The target was a cystatin domain-containing protein from sand flies, the Phlebotominae, and the sequence used may be just one domain of it. The site lay where a helix rich in glutamates runs beside a strand bearing lysines, with hydrophobic side chains between them.

The target's sequence was: MSSPSAPPSEQGIPGGHKHFQHEADEKFLALIEEQRENINGLVGGKFKLKKIVHVTKQVVSGILYHITAEFEGENQPAKFTFKLIDKPWDQPQERVFEHQRVE

The starting binder was this nanobody: QVQLQESGGGLVQAGGSLRLSCTTSGLTSILPTVSWFRQAPGEEREFVGAIFRYSGNTDYADSVKGRFTISRDNAKNTFYLQMNSLKTEDTAVYYCAAGNAFTTSRSDDYDYWGQGTQVTVSS

Here is the predicted structure of the unmutated complex.
Amino acid sequence: MSSPSAPPSEQGIPGGHKHFQHEADEKFLALIEEQRENINGLVGGKFKLKKIVHVTKQVVSGILYHITAEFEGENQPAKFTFKLIDKPWDQPQERVFEHQRVE
Amino acid sequence: QVQLQESGGGLVQAGGSLRLSCTTSGLTSILPTVSWFRQAPGEEREFVGAIFRYSGNTDYADSVKGRFTISRDNAKNTFYLQMNSLKTEDTAVYYCAAGNAFTTSRSDDYDYWGQGTQVTVSS
């Protein structure tokens, strides 16, 4: 089983959104740092990722993160939501996708 | 309790090389970014480059790309700035800093700073 193997708890039920305490999770932080330029490119408009505000995750075939983040812009900051898919056995063409400005 | 201390500055001829060290203590997981800035007399602090602590990815100012390299030694809690092909324009006090943001170039995003080390490049 290459996908995340969760016990028969909440983590093992696909489609469930669960709040994720991202601030101390080094694996998640590394993933964000690796994807930083792709995240910036996704939202466009010369916005640069500044801080992660809120994260939920779903166990799918891999882990799907639903991220709310604050971005620094040329004139004003902005907040966007976007998705990040982590499938260690696969290299999807778009790891970050489905952005929406929310402030 | 977070402390950063630079060392390795000095006088070097143009075209030469120098390696700066930033020894750290007390860095926590909420400080994902370590960077180098520099400041020449009468000028504002200028971004030089950054390293992301968990991925190891780096980002550099255009003025130093290809000449400067940031690396780290986790066993020594030390970050390095290797400066090659030095120019008189590189003369400045160099600072290391740690911050809680994924932006790299904004000095306002860094909460902890070292005292600085002088680099002087003579022609």

Numbering runs sequentially along each chain rather than by an antibody scheme. Every structure and binding effect here was computed, and none was measured.

At the start, the binder's CDR2 loop lay on the helix. Its Phe52 rested against the target's Glu33 and Arg36, its Tyr54 covered Glu26, Leu29, Ala30 and Glu33, and its Ser55 hydrogen-bonded to Glu33. From CDR3, Phe102 reached the target's Ile32, Glu33 and Leu49, while Arg106 and Asp109 formed salt bridges with the target's Glu72 and Lys50. This design was the first lead, and each candidate was made from the current lead and compared with it.

We begin with serine 55 to glutamate and phenylalanine 102 to glutamate. Modelled with the target, this candidate was seemingly a far weaker binder. It had no reliable pose, so I can only infer why: one new acid would have faced the target's Glu33, and the other would have brought charge to Ile32 and Leu49.

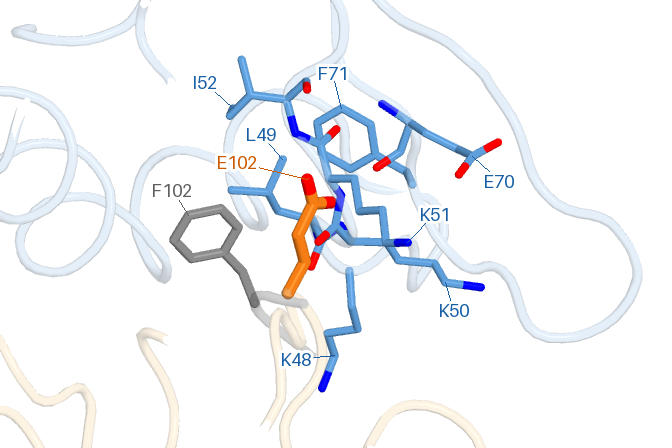
Phenylalanine 102 to glutamate, laid onto the earlier pose near the target's Leu49, Lys50 and Ile52, with the old side chain gray, the new one orange and target residues blue. Only one of the repeated predictions is pictured each time, with dashes for its possible hydrogen bonds; some don't hold up in repeat predictions, and the text doesn't count them.

Next came phenylalanine 52 to glutamine and tyrosine 54 to phenylalanine. There was reason to expect much weaker binding, and the model could not place the binder with confidence. A ring had gone from beside the target's Glu33 and Arg36, and a hydroxyl from position 54. Either loss could have mattered.

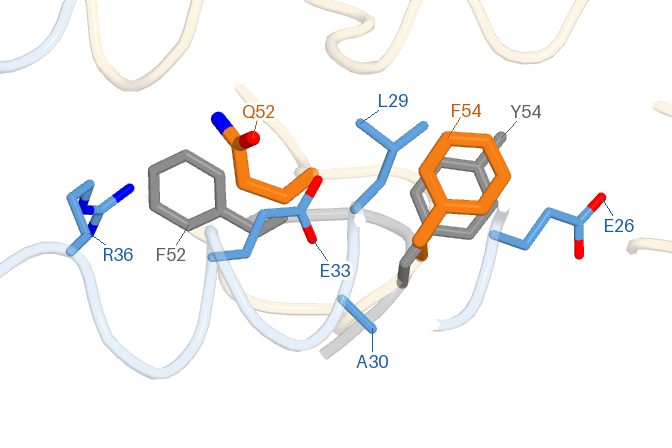
Phenylalanine 52 to glutamine and tyrosine 54 to phenylalanine, with the target's Glu26, Leu29, Glu33 and Arg36.

Carrying serine 55 to asparagine alone, the binder was probably far weaker than the current lead. Serine had bonded to the target's Glu33 through both backbone and side chain, whereas asparagine gave no dependable pose. Its amide may have suited this turn poorly, but there were no contacts to confirm that.

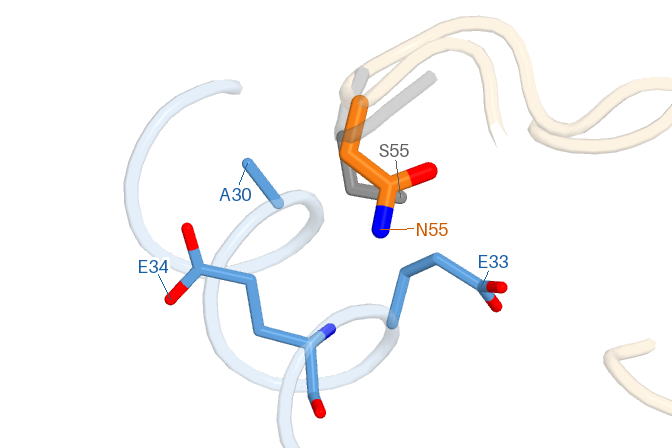
Serine 55 to asparagine, beside the target's Ala30, Glu33 and Glu34.

Here was the story with tyrosine 54 to arginine: predicted binding was about the same. Arginine still lay along the target's Leu29, Ala30 and Glu33, kept the backbone hydrogen bond, and added salt bridges to Glu26 and Glu33. The binder's Ser55, however, lost its side-chain bond to Glu33, so perhaps gains and losses cancelled. The lead stayed.

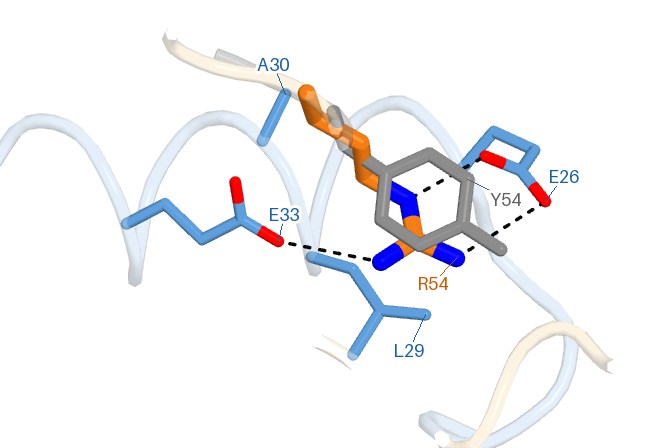
Tyrosine 54 to arginine, with the target's Glu26, Leu29, Ala30 and Glu33.

Now take phenylalanine 52 to aspartate, phenylalanine 102 to isoleucine and threonine 104 to aspartate. Predicted binding fell sharply, and no convincing complex emerged. Thr104 had only grazed the target's Arg36, so I would suspect the two missing rings, or the new acid near Glu33.

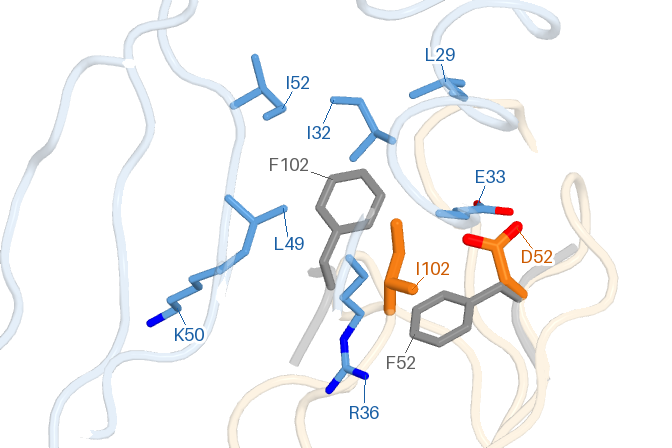
Phenylalanine 52 to aspartate and phenylalanine 102 to isoleucine, laid onto the earlier pose by the target's Ile32, Glu33, Arg36 and Leu49.

With isoleucine 30 to arginine and arginine 53 to lysine, predicted affinity increased. In CDR1, isoleucine had hardly reached the target's Glu23, and the longer, positive arginine settled against it, though without a salt bridge. Position 53 only brushed Glu33 before and after. Neither replacement was tested alone, and both went into the new lead.

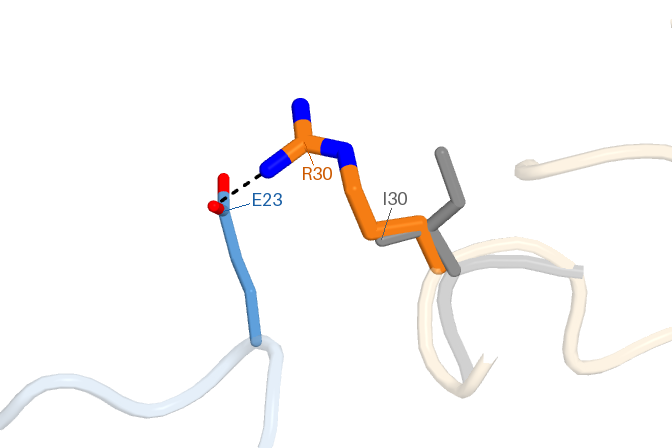
Isoleucine 30 to arginine, next to the target's Glu23.

The candidate with lysine 53 to asparagine and threonine 103 to serine looked, in the model, like a much weaker binder. Position 53 remained marginal. Serine kept threonine's backbone bond to the target's Leu49 but no longer pressed against Lys50, plausibly for want of a methyl group. Hydrogen bonds from the binder's Ser29 to Glu23 and from its Phe102 to Arg36 also disappeared.

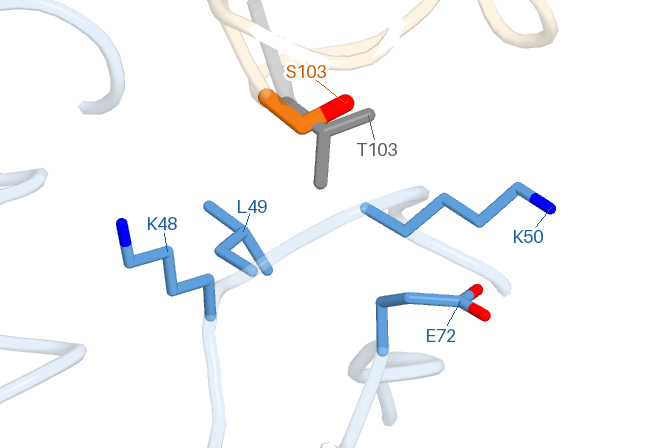
Threonine 103 to serine, with the target's Lys48, Leu49, Lys50 and Glu72.

Arginine 30 to serine with serine 107 to threonine could be expected to make binding neither stronger nor weaker. Contact with the target's Glu23 vanished, and position 107 stayed off the interface. The binder's Thr103 picked up Lys48 while its Phe102 let go of Ile52. The Glu23 contact thus seemed dispensable, although the lead kept Arg30.

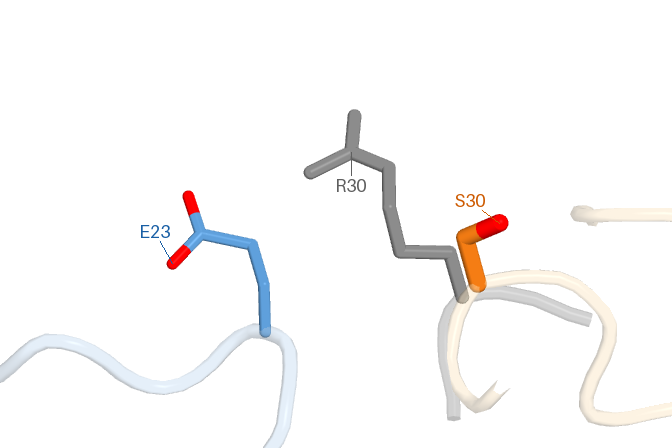
Arginine 30 to serine, near the target's Glu23.

Carrying arginine 30 to tyrosine, tyrosine 54 to lysine and serine 55 to leucine, the binder probably bound far less well than the current lead. It found no trustworthy pose. Since position 30 had tolerated change, I would look first at the neighbouring pair, which had held the target's helix around Glu33.

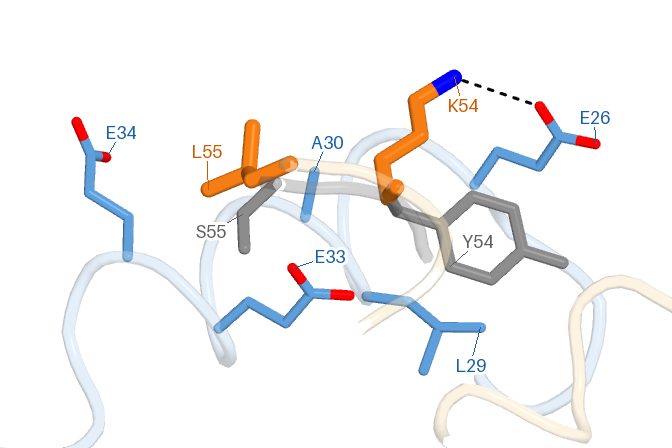
Tyrosine 54 to lysine and serine 55 to leucine, with the target's Glu26, Leu29, Glu33 and Glu34.

Then came phenylalanine 52 to isoleucine, tyrosine 54 to arginine and serine 55 to asparagine. The prediction was for much worse binding, again with no settled pose. All three positions had touched the target's Glu33. On the starting design, Arg54 alone had been neutral and Asn55 alone damaging, so asparagine may have been enough to explain this.

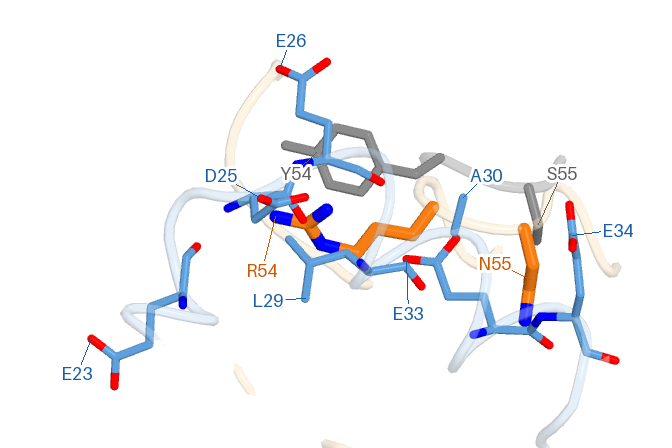
Tyrosine 54 to arginine and serine 55 to asparagine, laid onto the earlier pose along the target's Glu26, Leu29, Glu33 and Glu34.

For proline 32 to valine, computed binding went up. Proline had only skimmed the target's Glu33, while valine sat against Leu29. Pairing two hydrophobic side chains plausibly outweighed the loss of the hydrogen bond from the binder's Ser29 to the Glu23 backbone, and removing proline may also have freed the loop. This candidate became the current lead.

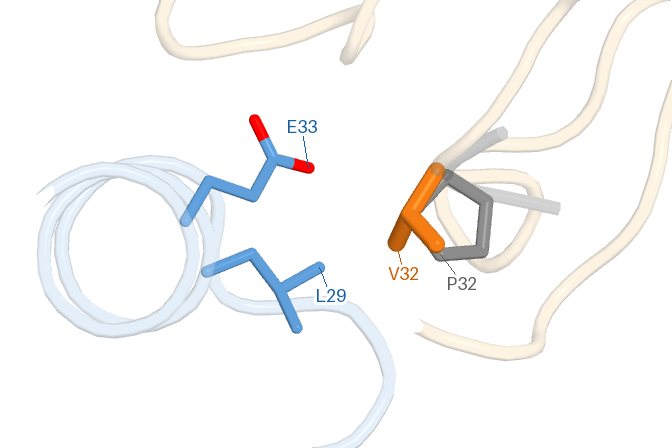
Proline 32 to valine, with the target's Leu29 and Glu33.

As a result of alanine 101 to glycine, predicted affinity decreased. Alanine's methyl group had leaned on the target's Lys50, which glycine scarcely reached, and the salt bridge from the binder's Asp109 to that lysine was lost too. The methyl may have steadied either the lysine or the loop.

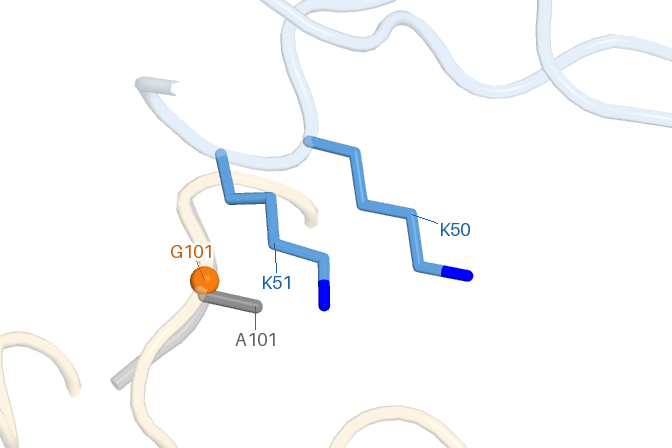
Alanine 101 to glycine, beside the target's Lys50 and Lys51.

The candidate with phenylalanine 52 to isoleucine and phenylalanine 102 to isoleucine was seemingly a far weaker binder in the model, with no credible placement. In the current lead, Phe52 touched the target's Glu33 and Arg36, and Phe102 spanned Ile32, Glu33, Leu49, Lys50 and Ile52. Isoleucine is hydrophobic too, so ring size or shape probably mattered at one position or both.

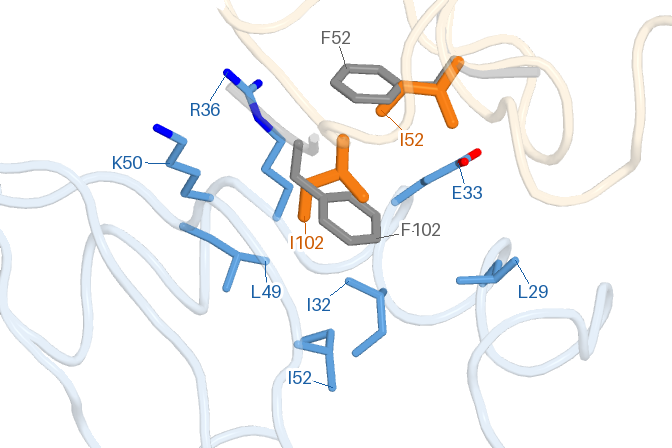
Isoleucine replacing phenylalanines 52 and 102, laid onto the earlier pose by the target's Ile32, Glu33, Arg36 and Leu49.

With leucine 31 to isoleucine, serine 55 to valine and asparagine 57 to aspartate, there was reason to expect stronger binding. Valine gave up serine's side-chain bond to the target's Glu33, but kept the backbone bond and nestled against both Glu33 and Glu34. Neither Ile31 nor Asp57 made a lasting contact, though Asn57 had grazed those glutamates. The binder's Ser29 gained contact with Glu26, while its Phe102 lost Ile52 and the bond to Arg36. Credit could not be divided, and all three replacements entered the lead.

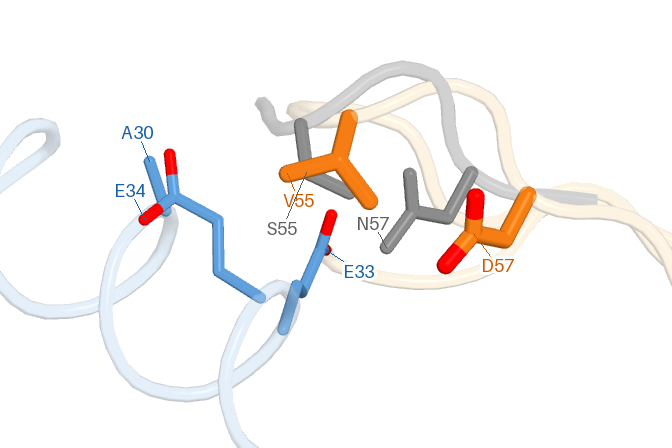
Serine 55 to valine and asparagine 57 to aspartate, with the target's Ala30, Glu33 and Glu34.

Carrying lysine 53 to tryptophan, valine 55 to lysine and threonine 103 to tyrosine, the binder was probably much weaker than the current lead. Position 53 stayed peripheral, and Lys55 matched valine's contacts without forming a salt bridge. Tyr103 left the target's Lys50 for Lys48 and Glu72. The binder's Gly56 gained a backbone bond to Glu33, but Asp57 came close to that like charge, Tyr54 lost its packing there, and Ser29 lost its bond to Glu26. The extra bulk may have shifted the fit.

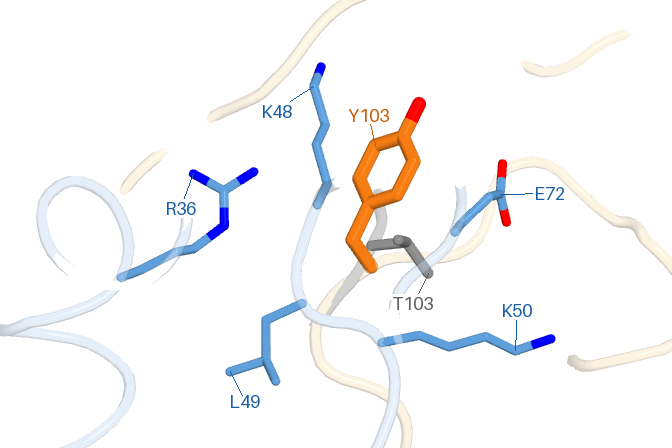
Threonine 103 to tyrosine, with the target's Lys48, Leu49, Lys50 and Glu72.

Consider arginine 30 to lysine, asparagine 100 to glycine and phenylalanine 102 to leucine: this candidate was predicted to bind much worse. Lys30 still met the target's Glu23, and position 100 made no stable contact either way. Leu102 held the strand at Leu49 and Lys50 but no longer reached Ile32 and Glu33, suggesting it was too small to bridge to the helix. The binder's Val32 also parted from Leu29, and its Ser29 lost the Glu26 bond.

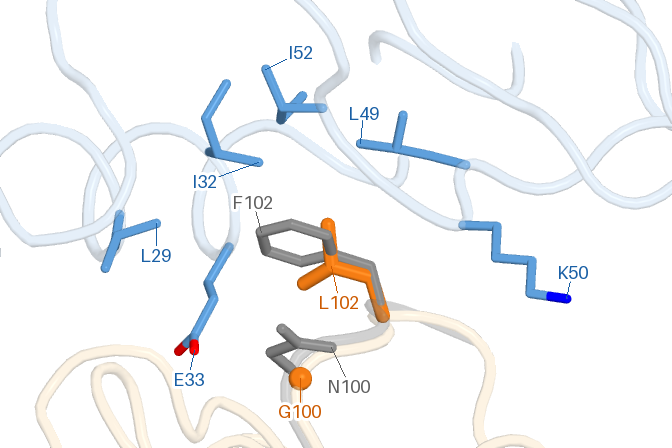
Phenylalanine 102 to leucine and asparagine 100 to glycine, with the target's Ile32, Glu33, Leu49 and Lys50.

For tyrosine 54 to asparagine, phenylalanine 102 to aspartate and arginine 106 to tyrosine, computed binding dropped steeply, leaving no reliable pose. Small polar groups had replaced two broad rings, and the positive charge beside the target's Glu72 was gone. Aspartate would probably have been a poor partner for Ile32 and Leu49.

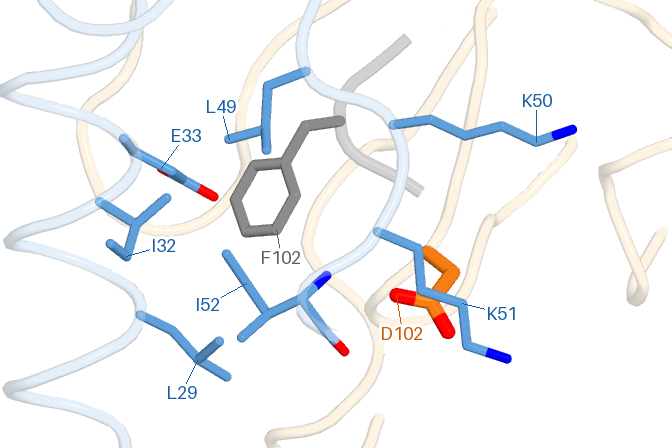
Phenylalanine 102 to aspartate, laid onto the earlier pose among the target's Ile32, Glu33, Leu49 and Lys50.

With valine 32 to proline, valine 55 to serine and aspartate 57 to asparagine, predicted affinity decreased greatly. These replacements restored three starting residues. Ser55 recovered its side-chain bond to the target's Glu33, and Phe102 regained Ile52, but the valines' packing on Leu29 and Glu34 was gone. The binder's Ser29 also lost Ala24 and Glu26. Close packing along the helix appeared to be worth more than the recovered bond.

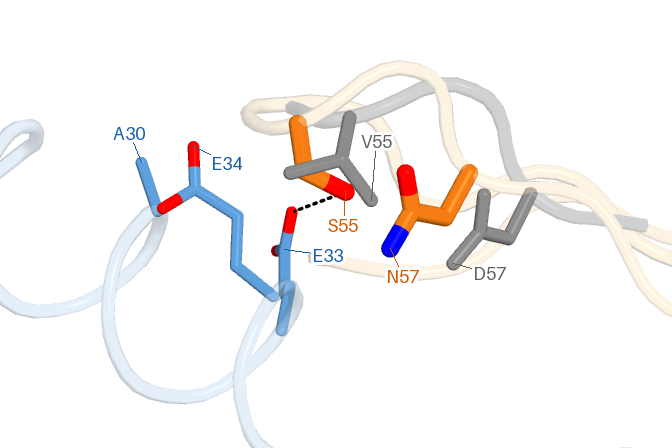
Valine 55 to serine and aspartate 57 to asparagine, with the target's Ala30, Glu33 and Glu34.

The candidate with valine 32 to alanine, tyrosine 54 to leucine and arginine 106 to isoleucine was, as modelled, a far weaker binder. Leu54 and Ile106 touched the same target residues as their predecessors, though perhaps less well. The visible losses were in CDR1, where Ala32 fell short of the target's Leu29 and Ser29 lost its bond to Glu26.

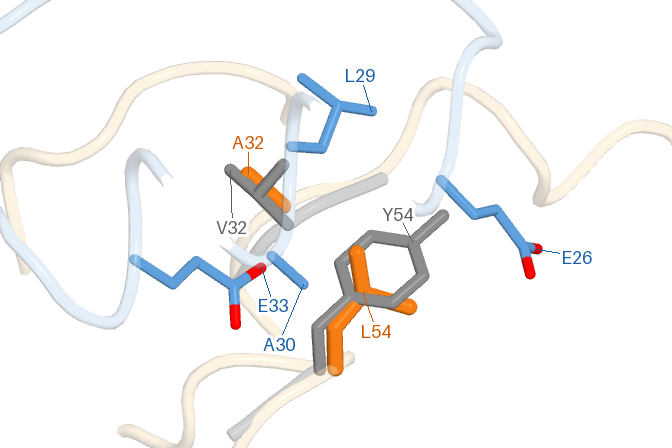
Tyrosine 54 to leucine and valine 32 to alanine, with the target's Glu26, Leu29, Ala30 and Glu33.

The best design overall was therefore the lead carrying Arg30, Ile31, Val32, Lys53, Val55 and Asp57. It had a confidently modelled interface and was predicted to bind far better than the start.

Its sequence was: QVQLQESGGGLVQAGGSLRLSCTTSGLTSRIVTVSWFRQAPGEEREFVGAIFKYVGDTDYADSVKGRFTISRDNAKNTFYLQMNSLKTEDTAVYYCAAGNAFTTSRSDDYDYWGQGTQVTVSS

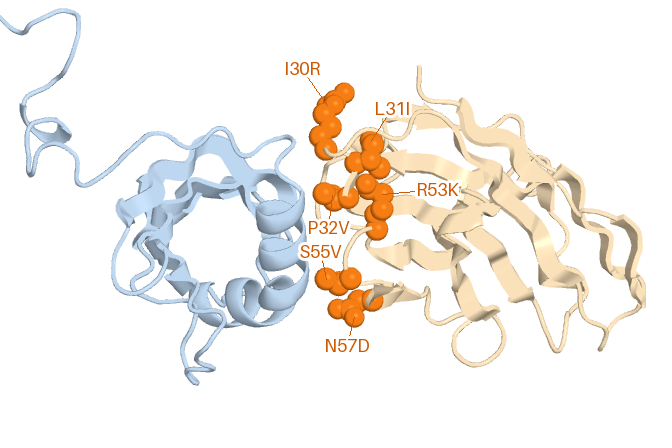
The whole final complex, with the target pale blue, the binder pale orange and side chains that differ from the start as orange spheres.

So what did this target want? On the helix, the predictions favored a binder with valine at 32 against the target's Leu29, a compact side chain such as valine at 55 against Glu33 and Glu34, and Ser29 bonded to Glu26. Position 54 suited a large residue lying along the helix, either tyrosine or arginine. The predictions also favored keeping Phe52 over Glu33 and Arg36, and Phe102 bridging helix and strand. Every candidate that changed either ring fared much worse, though always with other replacements present.

On the strand, they favored backbone bonds from the binder's positions 102 and 103, the methyl-bearing Ala101 and Thr103 against the target's Lys50, Asp109 paired with that lysine, and Arg106 beside Glu72. Position 30 seemed more forgiving. They argued against asparagine at 55, glycine at 101, a return to proline at 32, and smaller or acidic residues in place of the two phenylalanines. Charged as this site was, the predictions favored snug packing more clearly than added charge pairs.